# Shaping an antibody against ApaG

A phenylalanine offers its ring from a strand of ApaG, the target protein from Methylorubrum populi. The surrounding site mixes nonpolar side chains, arginines and glycines, and the binder is an antibody Fv. All structures and mutation effects here come from computer prediction, with nothing measured.

Target sequence: MYKAETRGITVTVEPRFVEEESSPGESRYFFAYTVEIVNNGSEQVQLRSRHWRIIDGRGACQEVRGAGVVGKQPVLEPGESFSYTSGCPLTTPDGLMAGSYTMSTVGGESFEAEIPAFSLDSPHLRRVVH

Starting antibody: VH: QVQLQESGPGLVKPSETLSLTCTVSGFSIRYQGSHWVRQAPGKGLEWLGVIYITGTTDYNTPFTSRLTISVDTSKNQFSLKLSSVTAADTAVYYCAREIQSYIDHWGQGTLVTVSS VL: EIVLTQSPDFQSVTPKEKVTITCRASQSVESNLHWYQQKPDQSPKLLIKHATTLESGIPSRFSGSGSGTDFTLTINSLEAEDAATYYCQQDYGFPVTFGQGTKLEIK

Here is the predicted structure of the unmutated complex.
């Protein structure tokens, strides 16, 4: 369980390896991650866009940007939450993800809510293990 | 390998409902955005809409009153219904998979002709 | 709605030439701009994702550049098999939109 907070917006991520969507013999590793976003602040916010940085086990970096999450730009009143699950395909048995959500307030201010950096780990990892 | 395959009638009468199904193999649709895109003969690509496993949909503006996209996770399929069709709806219809924002796989496409 | 305008609409080109296709967005799409190749009677094929990242399996003669509103697809040393129609596409905002296409023919 990975967690970060920005201006009362709490982002929690739970990653997992999805064996049935993976093929290690063909260097295909699929990870799902469930994100919960809670507005613990005092004002309404709207999630506008996402930015992900994805680093594979070889150190190759990929960035992903897009409007909303899973086709939504949720509006969160104080105390409300939104959860979703998405996936990350890698060609290595491990990796790292981090990022941010661009949030807007009723007054028109924008800010970035941190997504905690989290590891993508599979049971097929062979580094330094003997 | 991930494969997408469109199926459905190739001929639909005006004013009726065009109905297509996309069967996805080699990947669970639980983890993708499921898109429909069409291309009228000799024309460019026109995005129709998307569905996510949550049931969340977004439709291109001209189609919001006529278009329904749905998903059936037990069959690993998603579907298109376009009501009240006219000759202007004659096109090749593609289904497509989106992971992480971009479409990386397309079906072969199926021609649907709207004619009496 | 974000409109994507490609230039040129059509270009007749000689093998081994450098080809440049542009895509201009009506408002910033940051790096959410992708390029597709479509050969006659085939489905589109992803070439470039997120403005600059080459898709796996695509020849290195293809490259993408730009951000914000102005984007370029470059084909260095054009090959005969590159005769196709090329589309840019944005997903920065809904609805998703495509450019009108650029058709390349081999002379």

Numbering runs sequentially along each chain, and antibody residues are marked heavy or light. Each variant is made from and compared with the parent, the best design so far.

## The first loop of each chain

Might the light E30M variant be expected to bind more poorly? No; predicted binding is similar, and the parent stays. The glutamate only grazes target R65, so there may be little to lose. The variant cannot be placed reliably on the target, however, which leaves some doubt.

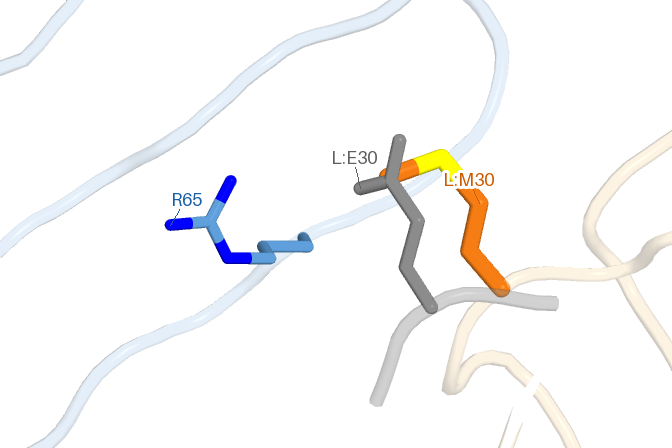
Light E30M beside target R65, with the old side chain gray, the new one orange and the target blue. Throughout, dashed lines are the polar contacts of just the one model drawn; the text goes by what most predictions agree on, which may be fewer bonds.

What's the verdict on heavy Y31E? Unfavourable, with far weaker predicted binding, so it is dropped. The tyrosine rests against target V18, E21, F30 and A32, whereas the glutamate variant has no dependable modelled position. A charged side chain probably cannot replace a broad ring on this largely nonpolar patch, and target E21 may repel it.

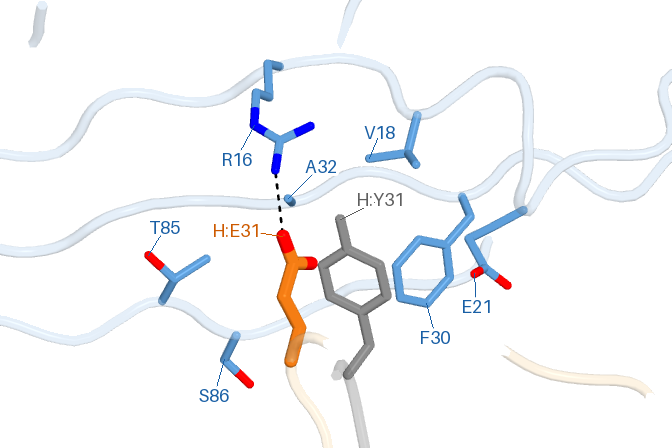
Heavy Y31E among target residues including V18, E21, F30 and A32.

Can you tell whether heavy Q32Y damages the interface? It does not: binding is predicted to benefit, and this becomes the parent. The glutamine has no lasting contact, while the tyrosine lies against target F30, suggesting useful aromatic packing. Nearby, heavy F27 leaves that ring, and heavy Q100 moves its hydrogen bond from the target G87 backbone to target Q62.

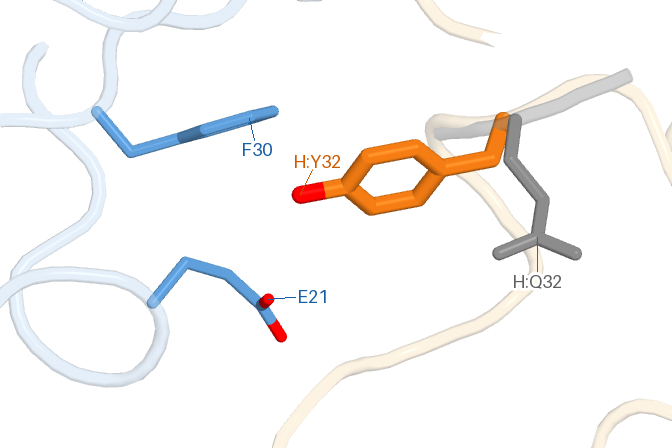
Heavy Q32Y with target E21 and F30.

## Heavy CDR3 and its neighbours

Might heavy Q100L and S101D with light S31N be expected to weaken binding? No; predicted binding is far better, and all are carried forward. Heavy L100 trades the glutamine's hydrogen bond for packing on target I54 as well as V64, a nonpolar pair suited to leucine. Heavy D101 forms a salt bridge with target R50 where serine made a hydrogen bond. Light N31 hydrogen-bonds to the target E63 backbone, whereas serine only brushed target R65. The gain belongs to the group.

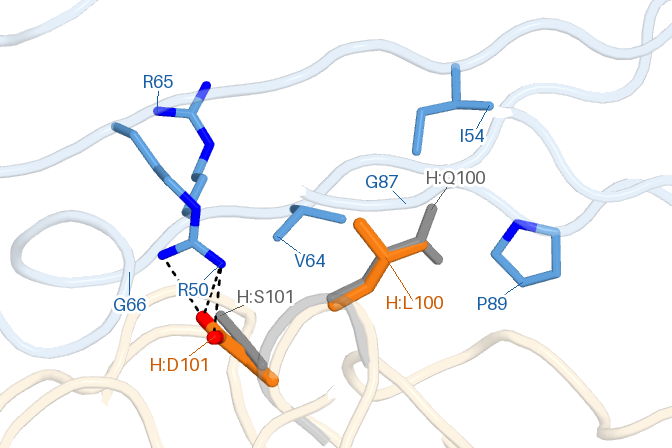
Heavy Q100L and S101D near target R50, I54 and V64.

What's the verdict on heavy D101Q and Y102D with light F94H? Unfavourable: predicted binding weakens, and the parent stands. Heavy Q101 replaces the salt bridge to target R50 with a hydrogen bond and packing. Heavy D102 loses the tyrosine's faint contact with target Q62 and P89, and light H94 only skims target G71, where phenylalanine packed. Any of these could contribute.

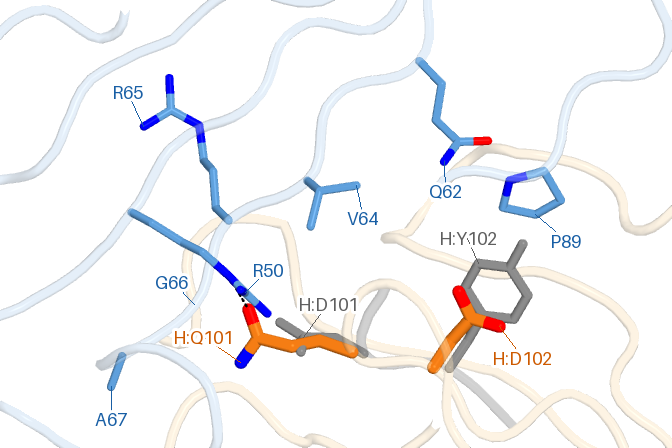
Heavy D101Q and Y102D near target R50, Q62, G66 and P89.

Can you tell whether heavy T56V harms the interface? Binding is expected to hold, though the mutation is not kept. Valine, similar in shape to threonine, preserves this CDR2 position's packing on target G71 and K72. The lost hydrogen bond to that lysine seems dispensable.

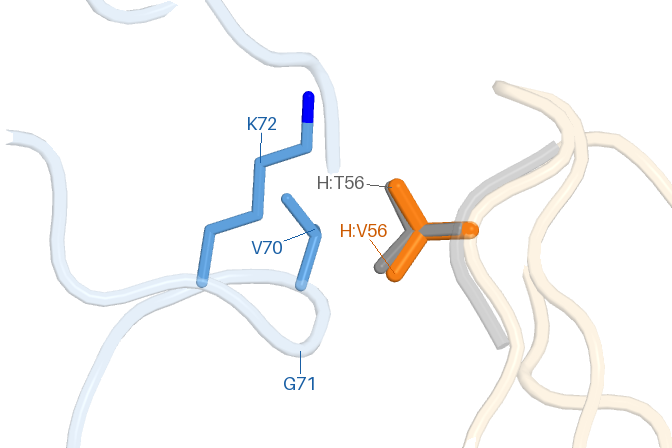
Heavy T56V beside target V70, G71 and K72.

Might a variant with heavy T56R, heavy D101W and light G93D bind more poorly? Yes, far poorer binding is expected, and it is discarded. Heavy R56 packs on target K72 and F82, giving up target G71 and the threonine's hydrogen bond. Heavy W101 exchanges the salt bridge for packing on target R50, W52 and V64, while light D93 sits more closely against target A67. Heavy L100 loses target V64, so crowding by tryptophan is plausible, although no mutation is isolated.

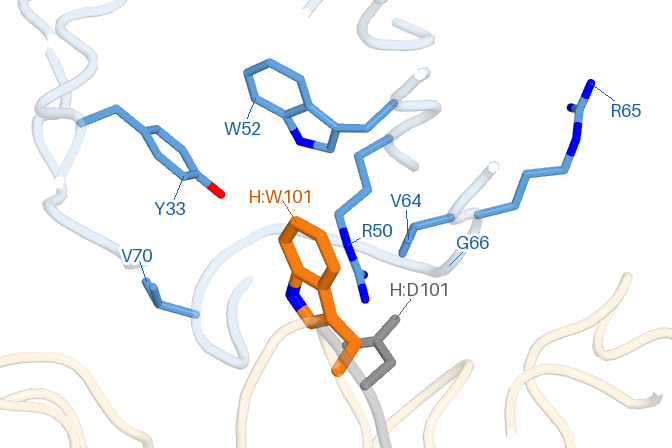
Heavy D101W near target R50, W52 and V64.

## The edges of the site

What's the verdict on light E30D? Neutral: predicted binding is about the same, and glutamate stays. In this parent it forms a salt bridge with target R65, while the shorter aspartate keeps only the packing. The bridge appears to add little, as is common for exposed charge pairs.

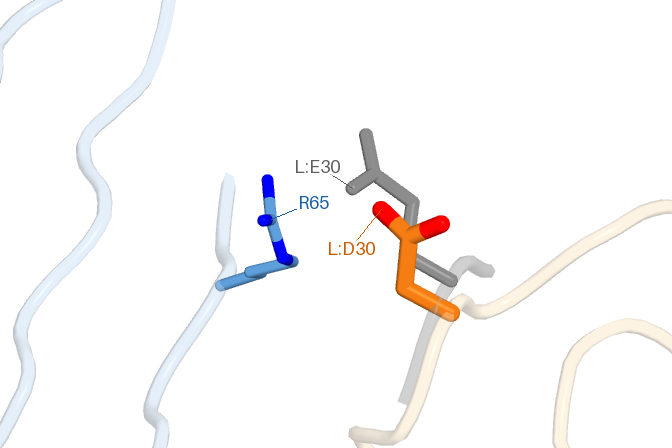
Light E30D beside target R65.

Would you say heavy F27Y damages the interface? No, modelled binding holds, and the parent is retained. Either ring merely brushes target E21 from CDR1, so the added hydroxyl seems to have little to do.

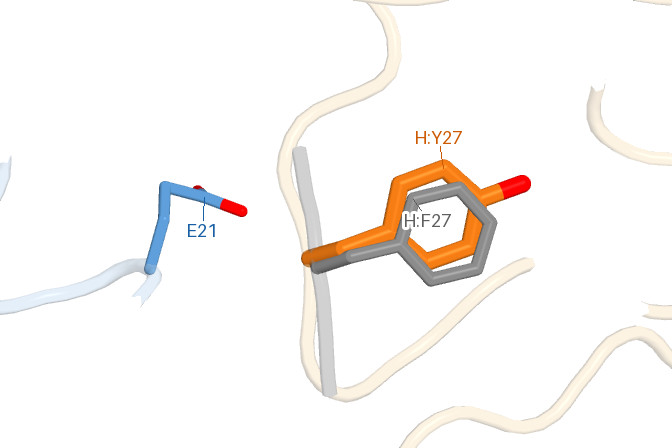
Heavy F27Y beside target E21.

## Across the target's strands

Might heavy S28V and L100W with light K49T be expected to reduce binding? Yes, predicted binding falls sharply, and none is kept. In the parent, the heavy S28 backbone hydrogen-bonds to target E21, heavy L100 covers target I54 and V64, and light K49 in the framework grazes target Q62. Tryptophan may be too large for the leucine's place, but the variant yields no trustworthy arrangement in which to check.

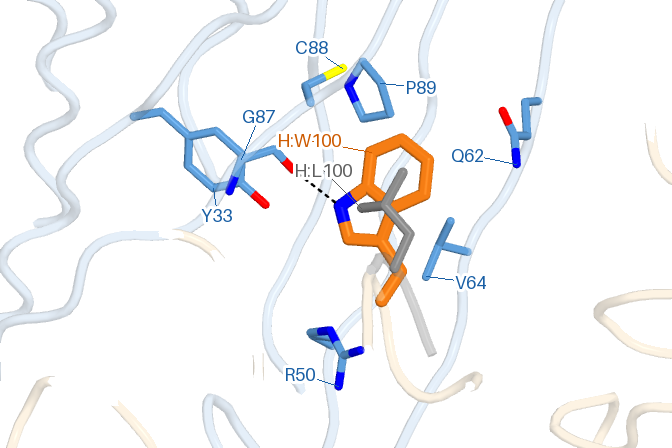
Heavy L100W with target residues including R50, Q62, V64 and P89.

What's the verdict on heavy D101R? Strongly unfavourable, with much weaker predicted binding, so aspartate stays. The salt bridge gives way to an arginine pressed against target R50. Repulsion between the positive charges, perhaps with the added bulk, is the likely cause.

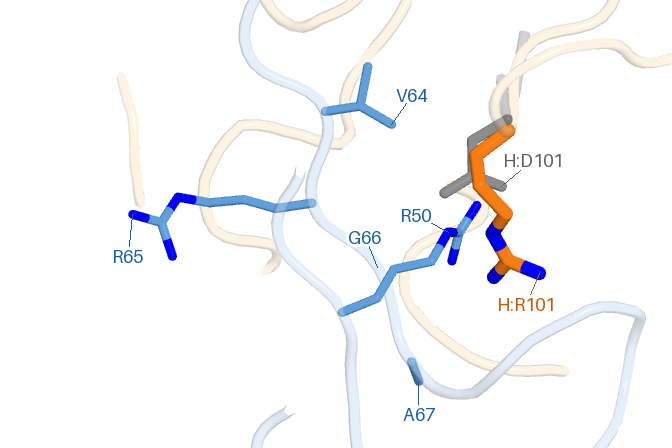
Heavy D101R near target R50, V64 and R65.

Can you tell whether heavy D58Q with light D91R and G93D hurts the interface? Predicted binding benefits slightly, making this the parent. Neither original aspartate holds a steady contact. Now heavy Q58 hydrogen-bonds to the backbone of target G71, and light R91 to that of target A67, which light D93 only grazes, as glycine did. The gain may be limited because light R91 lies near the like-charged target R50.

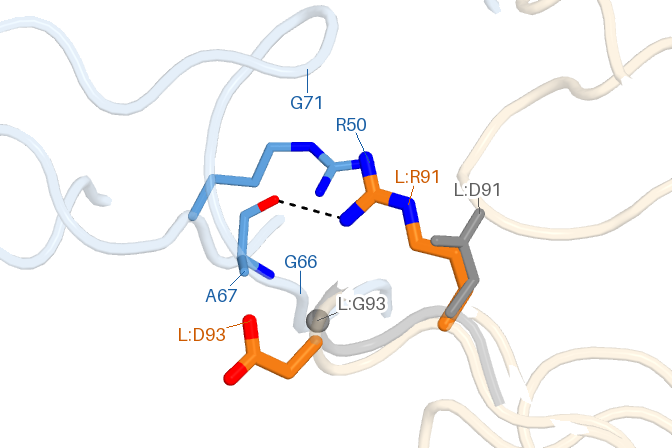
Light D91R and G93D with target R50, G66, A67 and G71.

Might the heavy D101V variant bind more poorly? No; similar binding is expected, and the parent remains. Valine gives up the salt bridge but nestles against target R50 and V64, while light R91 loses its hydrogen bond to target A67. Compact nonpolar packing apparently can substitute for the charge pair, at least in this parent.

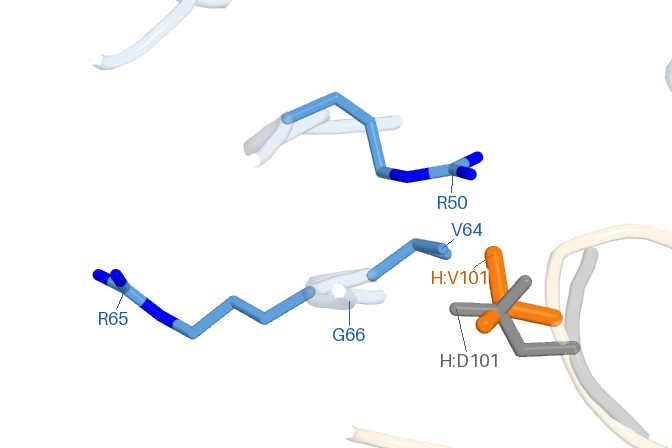
Heavy D101V with target R50, V64, R65 and G66.

## Around the binding loops

What's the verdict on heavy Q58N and I99V with light T53N? Neutral: computed binding hardly moves, and none is adopted. Heavy N58 preserves the hydrogen bond to the target G71 backbone, and light N53 stays marginal near target Q62. The smaller heavy V99 keeps target P89 but loses target F30 and G87. A new hydrogen bond from heavy Y32 to target E21 may compensate.

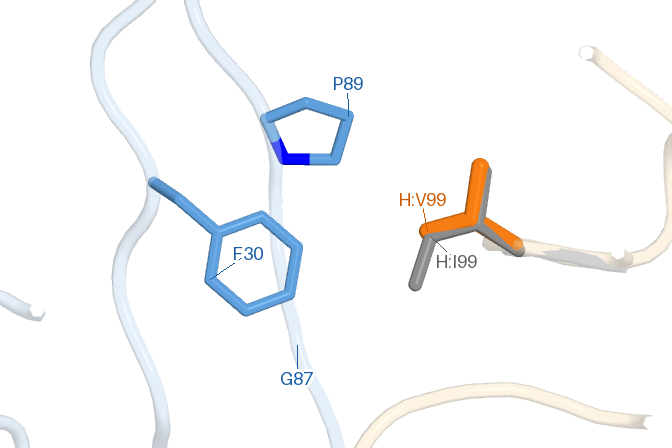
Heavy I99V with target F30, G87 and P89.

Would you say heavy I53H and I103F with light E30A damage the interface? No, binding is predicted to hold, and the parent stays. Neither heavy position engages the target steadily, before or after. Light A30 still touches target R65 without the salt bridge, again suggesting that this bridge is optional.

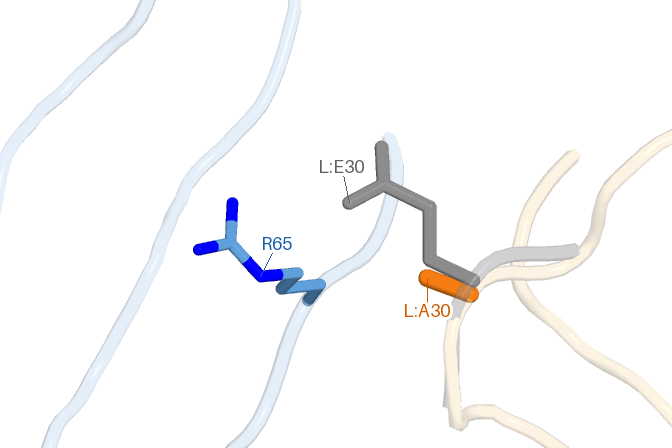
Light E30A beside target R65.

## The whole interface

The best design carries heavy Q32Y, D58Q, Q100L and S101D with light S31N, D91R and G93D. Its interface is modelled with confidence, and it is predicted to bind far better than the start.

Final antibody: VH: QVQLQESGPGLVKPSETLSLTCTVSGFSIRYYGSHWVRQAPGKGLEWLGVIYITGTTQYNTPFTSRLTISVDTSKNQFSLKLSSVTAADTAVYYCAREILDYIDHWGQGTLVTVSS VL: EIVLTQSPDFQSVTPKEKVTITCRASQSVENNLHWYQQKPDQSPKLLIKHATTLESGIPSRFSGSGSGTDFTLTINSLEAEDAATYYCQQRYDFPVTFGQGTKLEIK

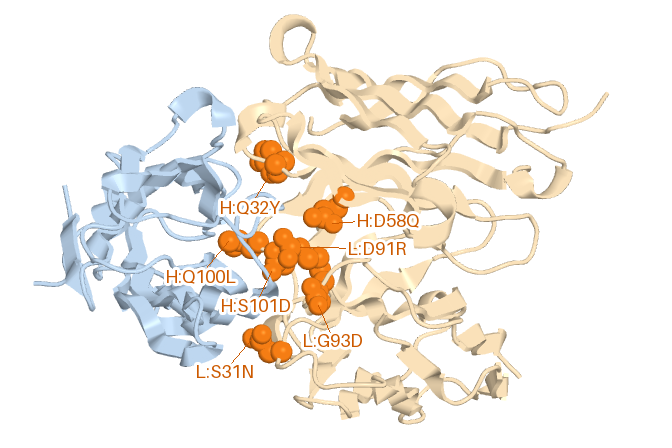
The final complex, with the target pale blue, the binder pale orange and side chains that differ from the start as orange spheres.

The predictions favour aromatic rings at heavy 31 and 32, around target F30, and a medium-sized nonpolar side chain at heavy 100, against target I54 and V64, though leucine's benefit appears only in combination. Facing target R50, heavy 101 accepts either aspartate or compact valine.

The favoured design also hydrogen-bonds to the target's backbone through polar side chains at light 31, 32 and 91 and heavy 58, while heavy Y52 and light F94 lay rings against target G71. There is latitude at light 30, and for conservative swaps at heavy 27, 56, 58 and 99.

The clearest things to avoid are glutamate at heavy 31 and arginine at heavy 101. Tryptophan at heavy 100 or 101 is also suspect, although its predicted losses come alongside other mutations.